User: The target is a DUF2795 domain-containing protein from Paraburkholderia: MTASAIPGESIDLQIADVLREVSFPTYKDALVDAAREAGASNEVLSMLDGLPEQDYADVTSVTRLIGGNYGPGLGA

The starting design is an 89-residue minibinder: SMSAKEFAKEILADKDPDFGQRVAFAALYKAMKREGKLSEEEAELLVEVFDLQGIDFAIENEEFGDMLEYLFKNHPKIAIEVIEAALKN

Here is the predicted structure of the unmutated complex.
Amino acid sequence: MTASAIPGESIDLQIADVLREVSFPTYKDALVDAAREAGASNEVLSMLDGLPEQDYADVTSVTRLIGGNYGPGLGA
Amino acid sequence: SMSAKEFAKEILADKDPDFGQRVAFAALYKAMKREGKLSEEEAELLVEVFDLQGIDFAIENEEFGDMLEYLFKNHPKIAIEVIEAALKN
Repeated sequence: MTASAIPGESIDLQIADVLREVSFPTYKDALVDAAREAGASNEVLSMLDGLPEQDYADVTSVTRLIGGNYGPGLGA
Repeated sequence: SMSAKEFAKEILADKDPDFGQRVAFAALYKAMKREGKLSEEEAELLVEVFDLQGIDFAIENEEFGDMLEYLFKNHPKIAIEVIEAALKN
């Protein structure tokens, strides 16, 4: 693992690292690839791989969908 | 890549930032741990995080205790504001 990978970190910490490094606009597979290269956990990889295949114009478009899919709302 | 400040500001501008608030906190926490400090502006963004998050997030977040300890030592007025914001919810 690289020095940017931090084993045992919470999902929140790993997601913050991934999203800070990605250039927007982006797409699901680019997010997954960035997370994999950062050494993110399988939970984070699964979470990102579960995102809809669409263009993500900014970081909030990603975080809002993660919250919707894993919060009280219904995922699409 | 974005600085932790820019990243947190962009997320917190969202009107419904539930998971985003957690990620904004995470970015500020990692900046504090990597650099050993936060600017006053960065510390003030934590007040905004907890203005919408209640005490439950603070209790359940392992990193909150470390951040609060840092704030009391280095930005004590902001530490109090963070607690006051969290207790409003």

Where do they meet?

Advisor: Mainly along binder helices 1 and 2. These cover nonpolar target residues, including L13, I15, A16, V59 and I66, bordered by charged ones such as D12, D17, R20 and R64. All structures and binding outcomes here are computed, with no experimental test. Each candidate is built on the reference, the best design so far.

User: Claim: the F19W candidate binds better than the starting reference. Agree or disagree?

Advisor: Disagree; it is predicted to be about equal. On helix 2, F19 touches target I15, T63, I66 and G67. The larger tryptophan trades I15 and T63 for I11 and D12, with no apparent advantage, so F19 stays.

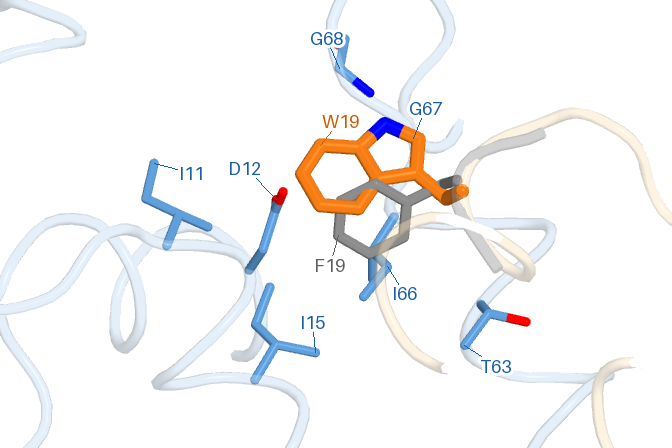
F19W, with the old side chain gray, the new one orange, and target residues including I11, D12, I15 and I66 blue. Only one of the repeated predictions is pictured each time, with dashes for its possible hydrogen bonds; some don't hold up in repeat predictions, and the text doesn't count them.

User: Will the target be bound less tightly after E10F?

Advisor: No, about as tightly, by prediction. E10, on helix 1, lies against target V59 near the like-charged D58. Phenylalanine removes that charge pairing and touches D58, V59 and T60, but binder R34 loses its salt bridge to target D17. The changes may offset each other, and E10 stays.

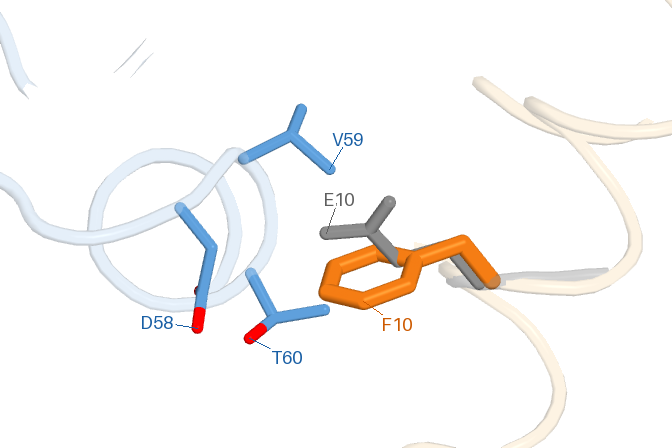
E10F beside target D58, V59 and T60.

User: Is the effect of S1T with F7D on affinity positive, negative or null?

Advisor: Strongly negative in the prediction, so both are dropped. In the reference, the terminal S1 touches target E21, and F7 on helix 1 rests among target A16, L19, R20 and V59. The candidate cannot be placed reliably. Burying a charge at position 7 is a plausible cause, though the edits are not separated.

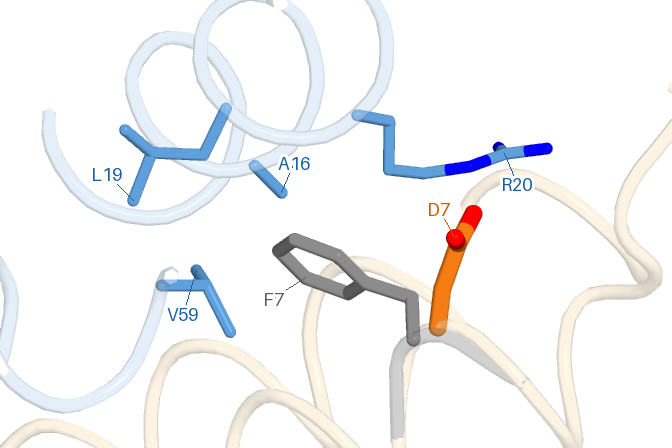
F7D overlaid on the reference pose, with target A16, L19, R20 and V59.

User: Does F19I reduce the binder's hold?

Advisor: No, the modelled hold is about the same, and F19 stays. Isoleucine keeps target T63, I66 and G67 and exchanges I15 for Y70, while binder R34 loses its salt bridge. This patch seems to accept different hydrophobic shapes.

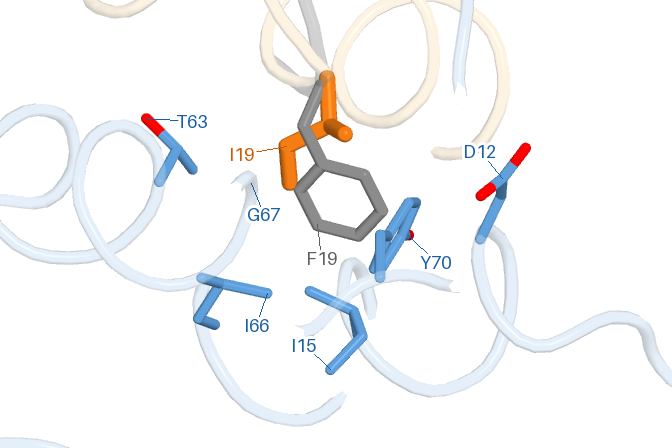
F19I among target I15, T63, I66, G67 and Y70.

User: Claim: A26S makes a better binder. Agree or disagree?

Advisor: Disagree; predicted binding is about equal. A26, on helix 2, sits against target D12 and L13. Serine, only slightly larger, keeps those contacts. The reference is unchanged.

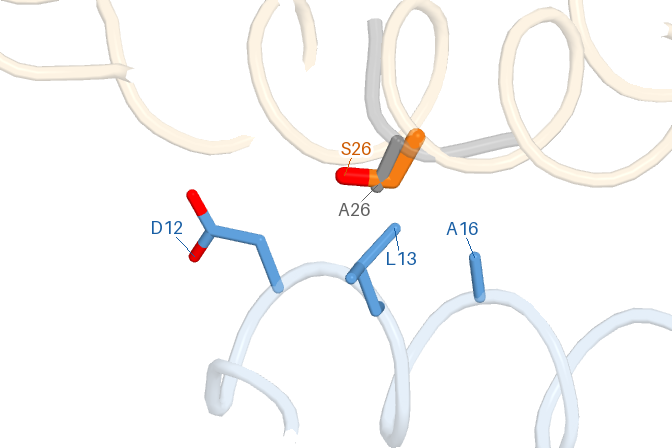
A26S facing target D12, L13 and A16.

User: Will binding be less tight after S1R with K30Y?

Advisor: Yes, far less tight by prediction, and neither is kept. Binder S1 normally touches target E21, while K30 on helix 2 forms salt bridges with target E9 and D17 and leans on L13. No dependable pose emerges for the candidate. Tyrosine cannot make those bridges, which may matter, but S1R could contribute too.

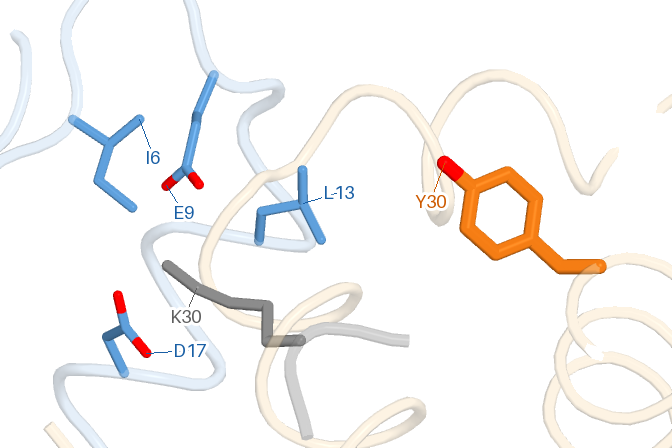
K30Y overlaid on the reference pose, with target E9, L13 and D17.

User: Is the effect of A26I positive, negative or null?

Advisor: Negative, with a large predicted loss, so A26 stays. Alanine fits against target D12 and L13, whereas the isoleucine candidate has no reliable placement. A branched side chain probably needs more room than this spot offers.

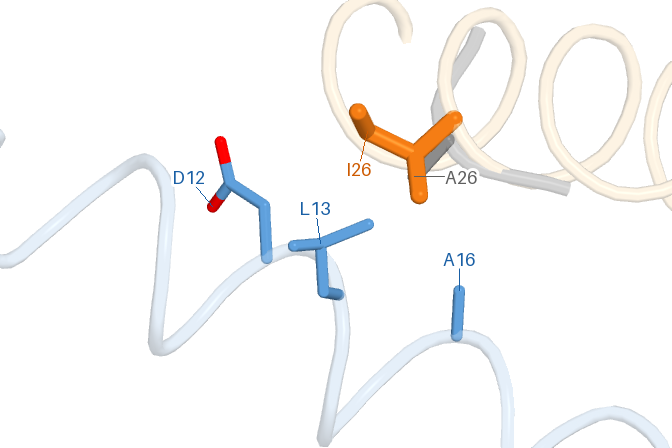
A26I with target D12, L13 and A16.

User: Does F7L loosen the hold on the target?

Advisor: No, the predicted hold becomes firmer, and F7L enters the reference. Leucine keeps target R20 and V59 but gives up the ring's contacts with A16 and L19. It preserves the position's hydrophobic character, though the contacts alone do not explain the gain.

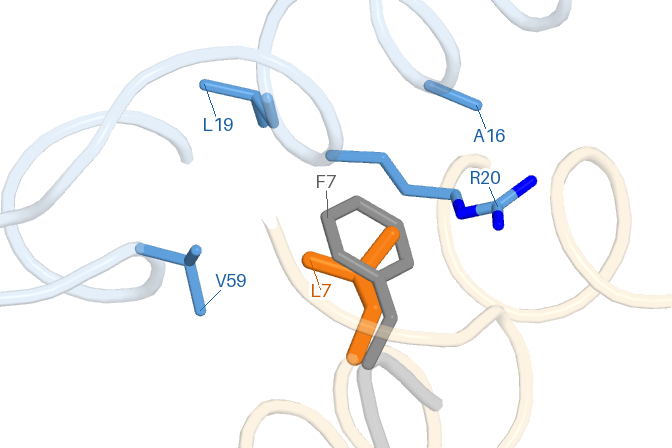
F7L among target A16, L19, R20 and V59.

User: Claim: the A26F candidate beats this reference. Agree or disagree?

Advisor: Disagree; it is predicted to bind far worse and is discarded. Like alanine, the ring touches target D12 and L13, but binder R34 loses its bridge to target D17, and binder E63 loses target L13. The added bulk may wedge the surfaces apart.

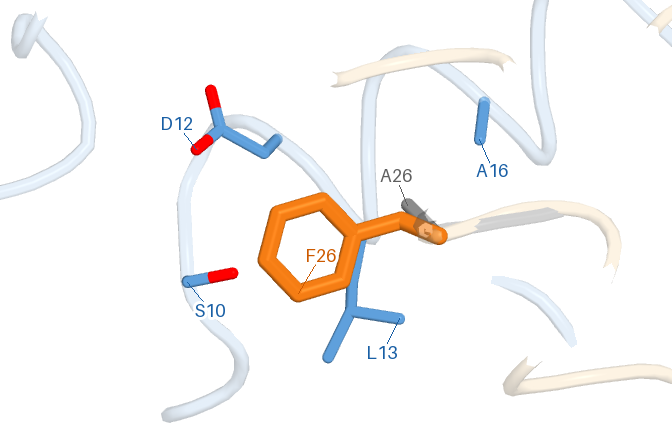
A26F beside target S10, D12, L13 and A16.

User: Will the target be held less tightly after K30R?

Advisor: No, about equally tightly in the model. Arginine preserves the salt bridges to target E9 and D17 and the contact with L13, losing only the packing against D17. Either positive side chain appears to suit this acidic spot. K30 stays.

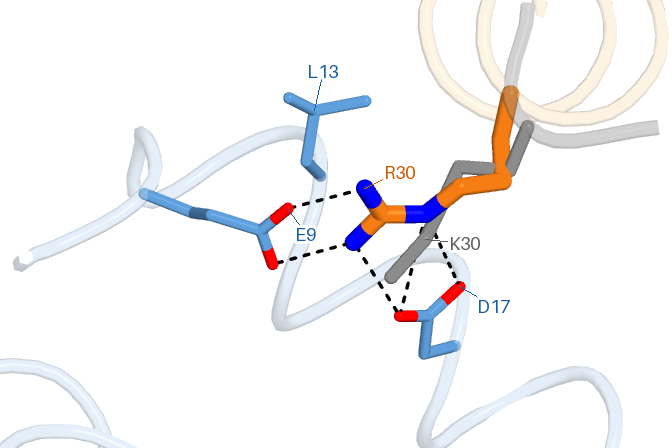
K30R with target E9, L13 and D17.

User: Is A26D positive, negative or null for affinity?

Advisor: Negative, by prediction, so it is not kept. Aspartate retains target D12 and L13, and both it and binder K30 gain hydrogen bonds to the L13 backbone. However, it puts a negative charge beside D12, and that repulsion may outweigh the new bonds.

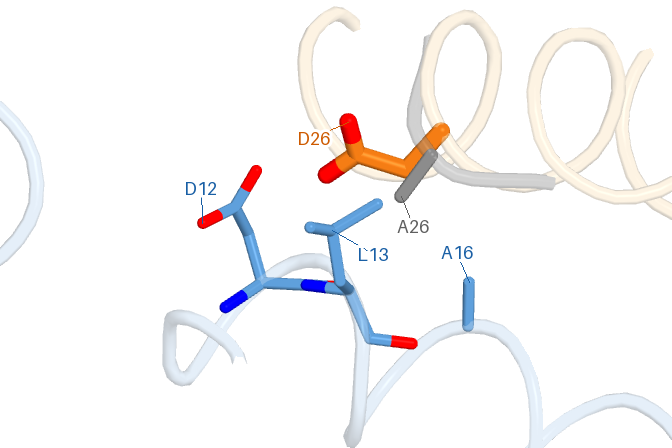
A26D next to target D12, L13 and A16.

User: Do E10W and R22Y together weaken the hold?

Advisor: No, the expected hold is about the same, and neither carries forward. Tryptophan removes the like charge near target D58 and touches F24, D58 and V59. On helix 2, tyrosine still meets target D12 but lacks arginine's salt bridge. Among other shifts, binder L7 gains target A16 and binder F19 loses target I15. Gains and losses may balance.

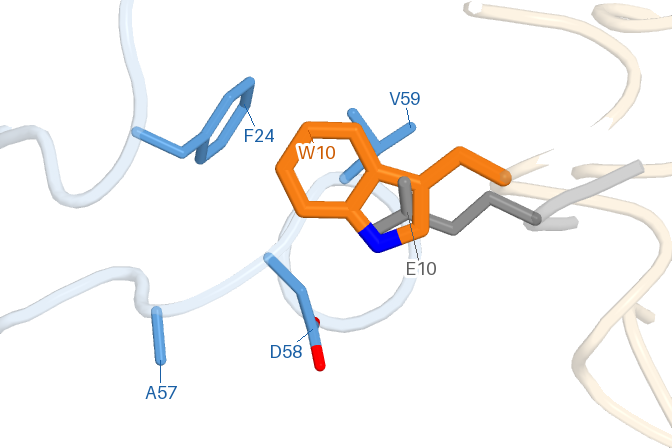
E10W near target F24, D58 and V59.

User: Claim: P17D improves on the reference. Agree or disagree?

Advisor: Agree; it is predicted to bind better and becomes the reference. The binder's loop proline has no steady target contact. Aspartate hydrogen-bonds to target T63 and lies against T63 and R64, plausibly anchoring the loop. Elsewhere, binder A4 reaches target R20 and binder K30 bonds to the target's L13 backbone, while binder D14 loses target T60.

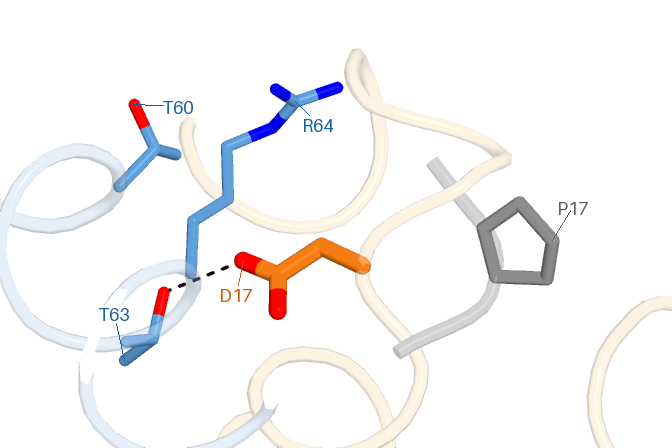
P17D beside target T60, T63 and R64.

User: Will binding be less tight after F57Y?

Advisor: No, the prediction is about level. On helix 4, either ring only grazes target D12, so the added hydroxyl seems to have little to do. Binder M2 picks up target F24 without evident benefit, and F57 stays.

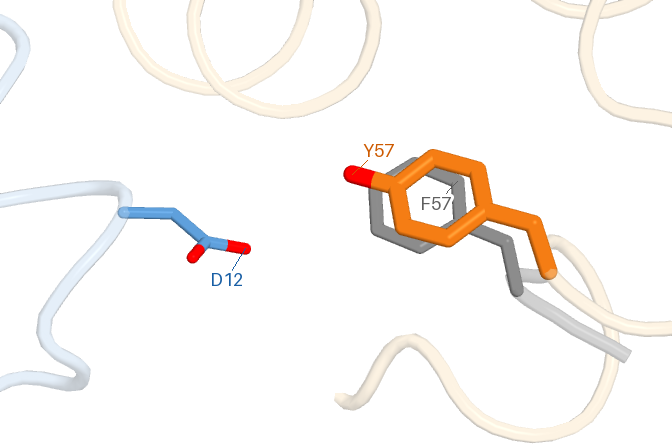
F57Y near target D12.

User: Is the effect of I11L with E63N positive, negative or null?

Advisor: Positive in the prediction, and both join the reference. On helix 1, isoleucine touches only target V59, while leucine also reaches T60 and T63. On helix 5, glutamate rests on target L13, which asparagine merely brushes. Binder L7, D14 and F19 also gain target A16, T60 and L74, respectively. Broader packing may explain the gain, but neither edit can be credited alone.

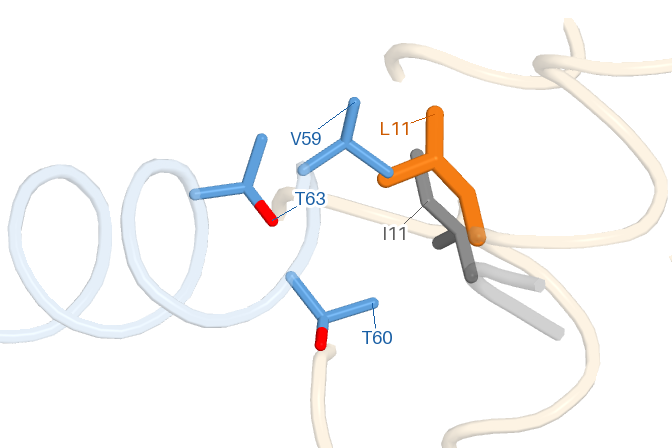
I11L against target V59, T60 and T63.

User: Does R22K with E60K reduce the hold?

Advisor: No, the computed hold is essentially unaffected, and the reference stands. Binder R22 now lies against target G73 and G75, hydrogen-bonding to the G73 backbone. Lysine keeps G75 and bonds to the L74 backbone instead. Binder position 60, on helix 4, touches target A76 with either charge, suggesting that this target loop is accommodating.

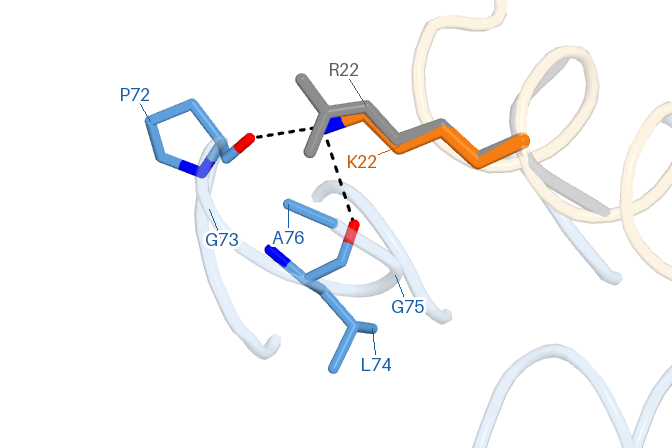
R22K alongside target G73, L74, G75 and A76.

User: Claim: the F19Y candidate is the better binder. Agree or disagree?

Advisor: Disagree; it is predicted to be about equal, so F19 stays. Tyrosine adds a hydrogen bond to target D12 but loses I11, I15, L74 and G75. Binder L11 also loses target T60, and binder R22 loses target G73. The polar bond may compensate for the reduced packing.

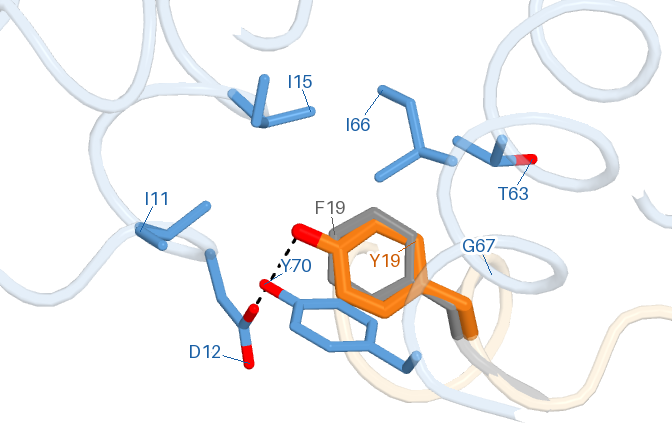
F19Y among target D12, I15, T63, I66 and G67.

User: Which design is best overall?

Advisor: The one carrying F7L, I11L, P17D and E63N, which has a confidently modelled interface and is predicted to bind far better than the start: SMSAKELAKELLADKDDDFGQRVAFAALYKAMKREGKLSEEEAELLVEVFDLQGIDFAIENENFGDMLEYLFKNHPKIAIEVIEAALKN

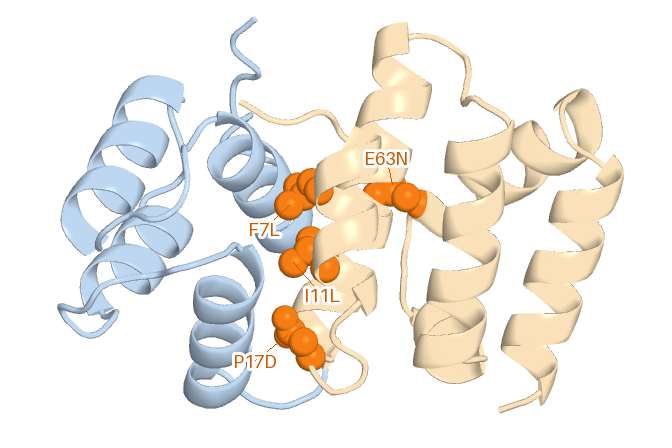
The final complex, with the target pale blue, the binder pale orange, and side chains that differ from the start as orange spheres.

User: What does this target want from a binder?

Advisor: The predictions favor a hydrophobic center with polar edges. Binder L7 and L11 cover the area around target V59, though the support for L11 comes paired with E63N. Binder F19 and V23 cover target I15 and its neighbors, and position 19 also accepts tryptophan, isoleucine or tyrosine.

At the edges, they favor aspartate at binder position 17, bonding to target T63, and lysine or arginine at position 30, facing target E9 and D17. Binder D14 and R34 add salt bridges to target R64 and D17, respectively.

They also favor keeping binder position 26 small, as alanine or serine, and avoiding bulk or negative charge there. Aspartate at 7 and tyrosine at 30 look risky too, although each appears only alongside another edit.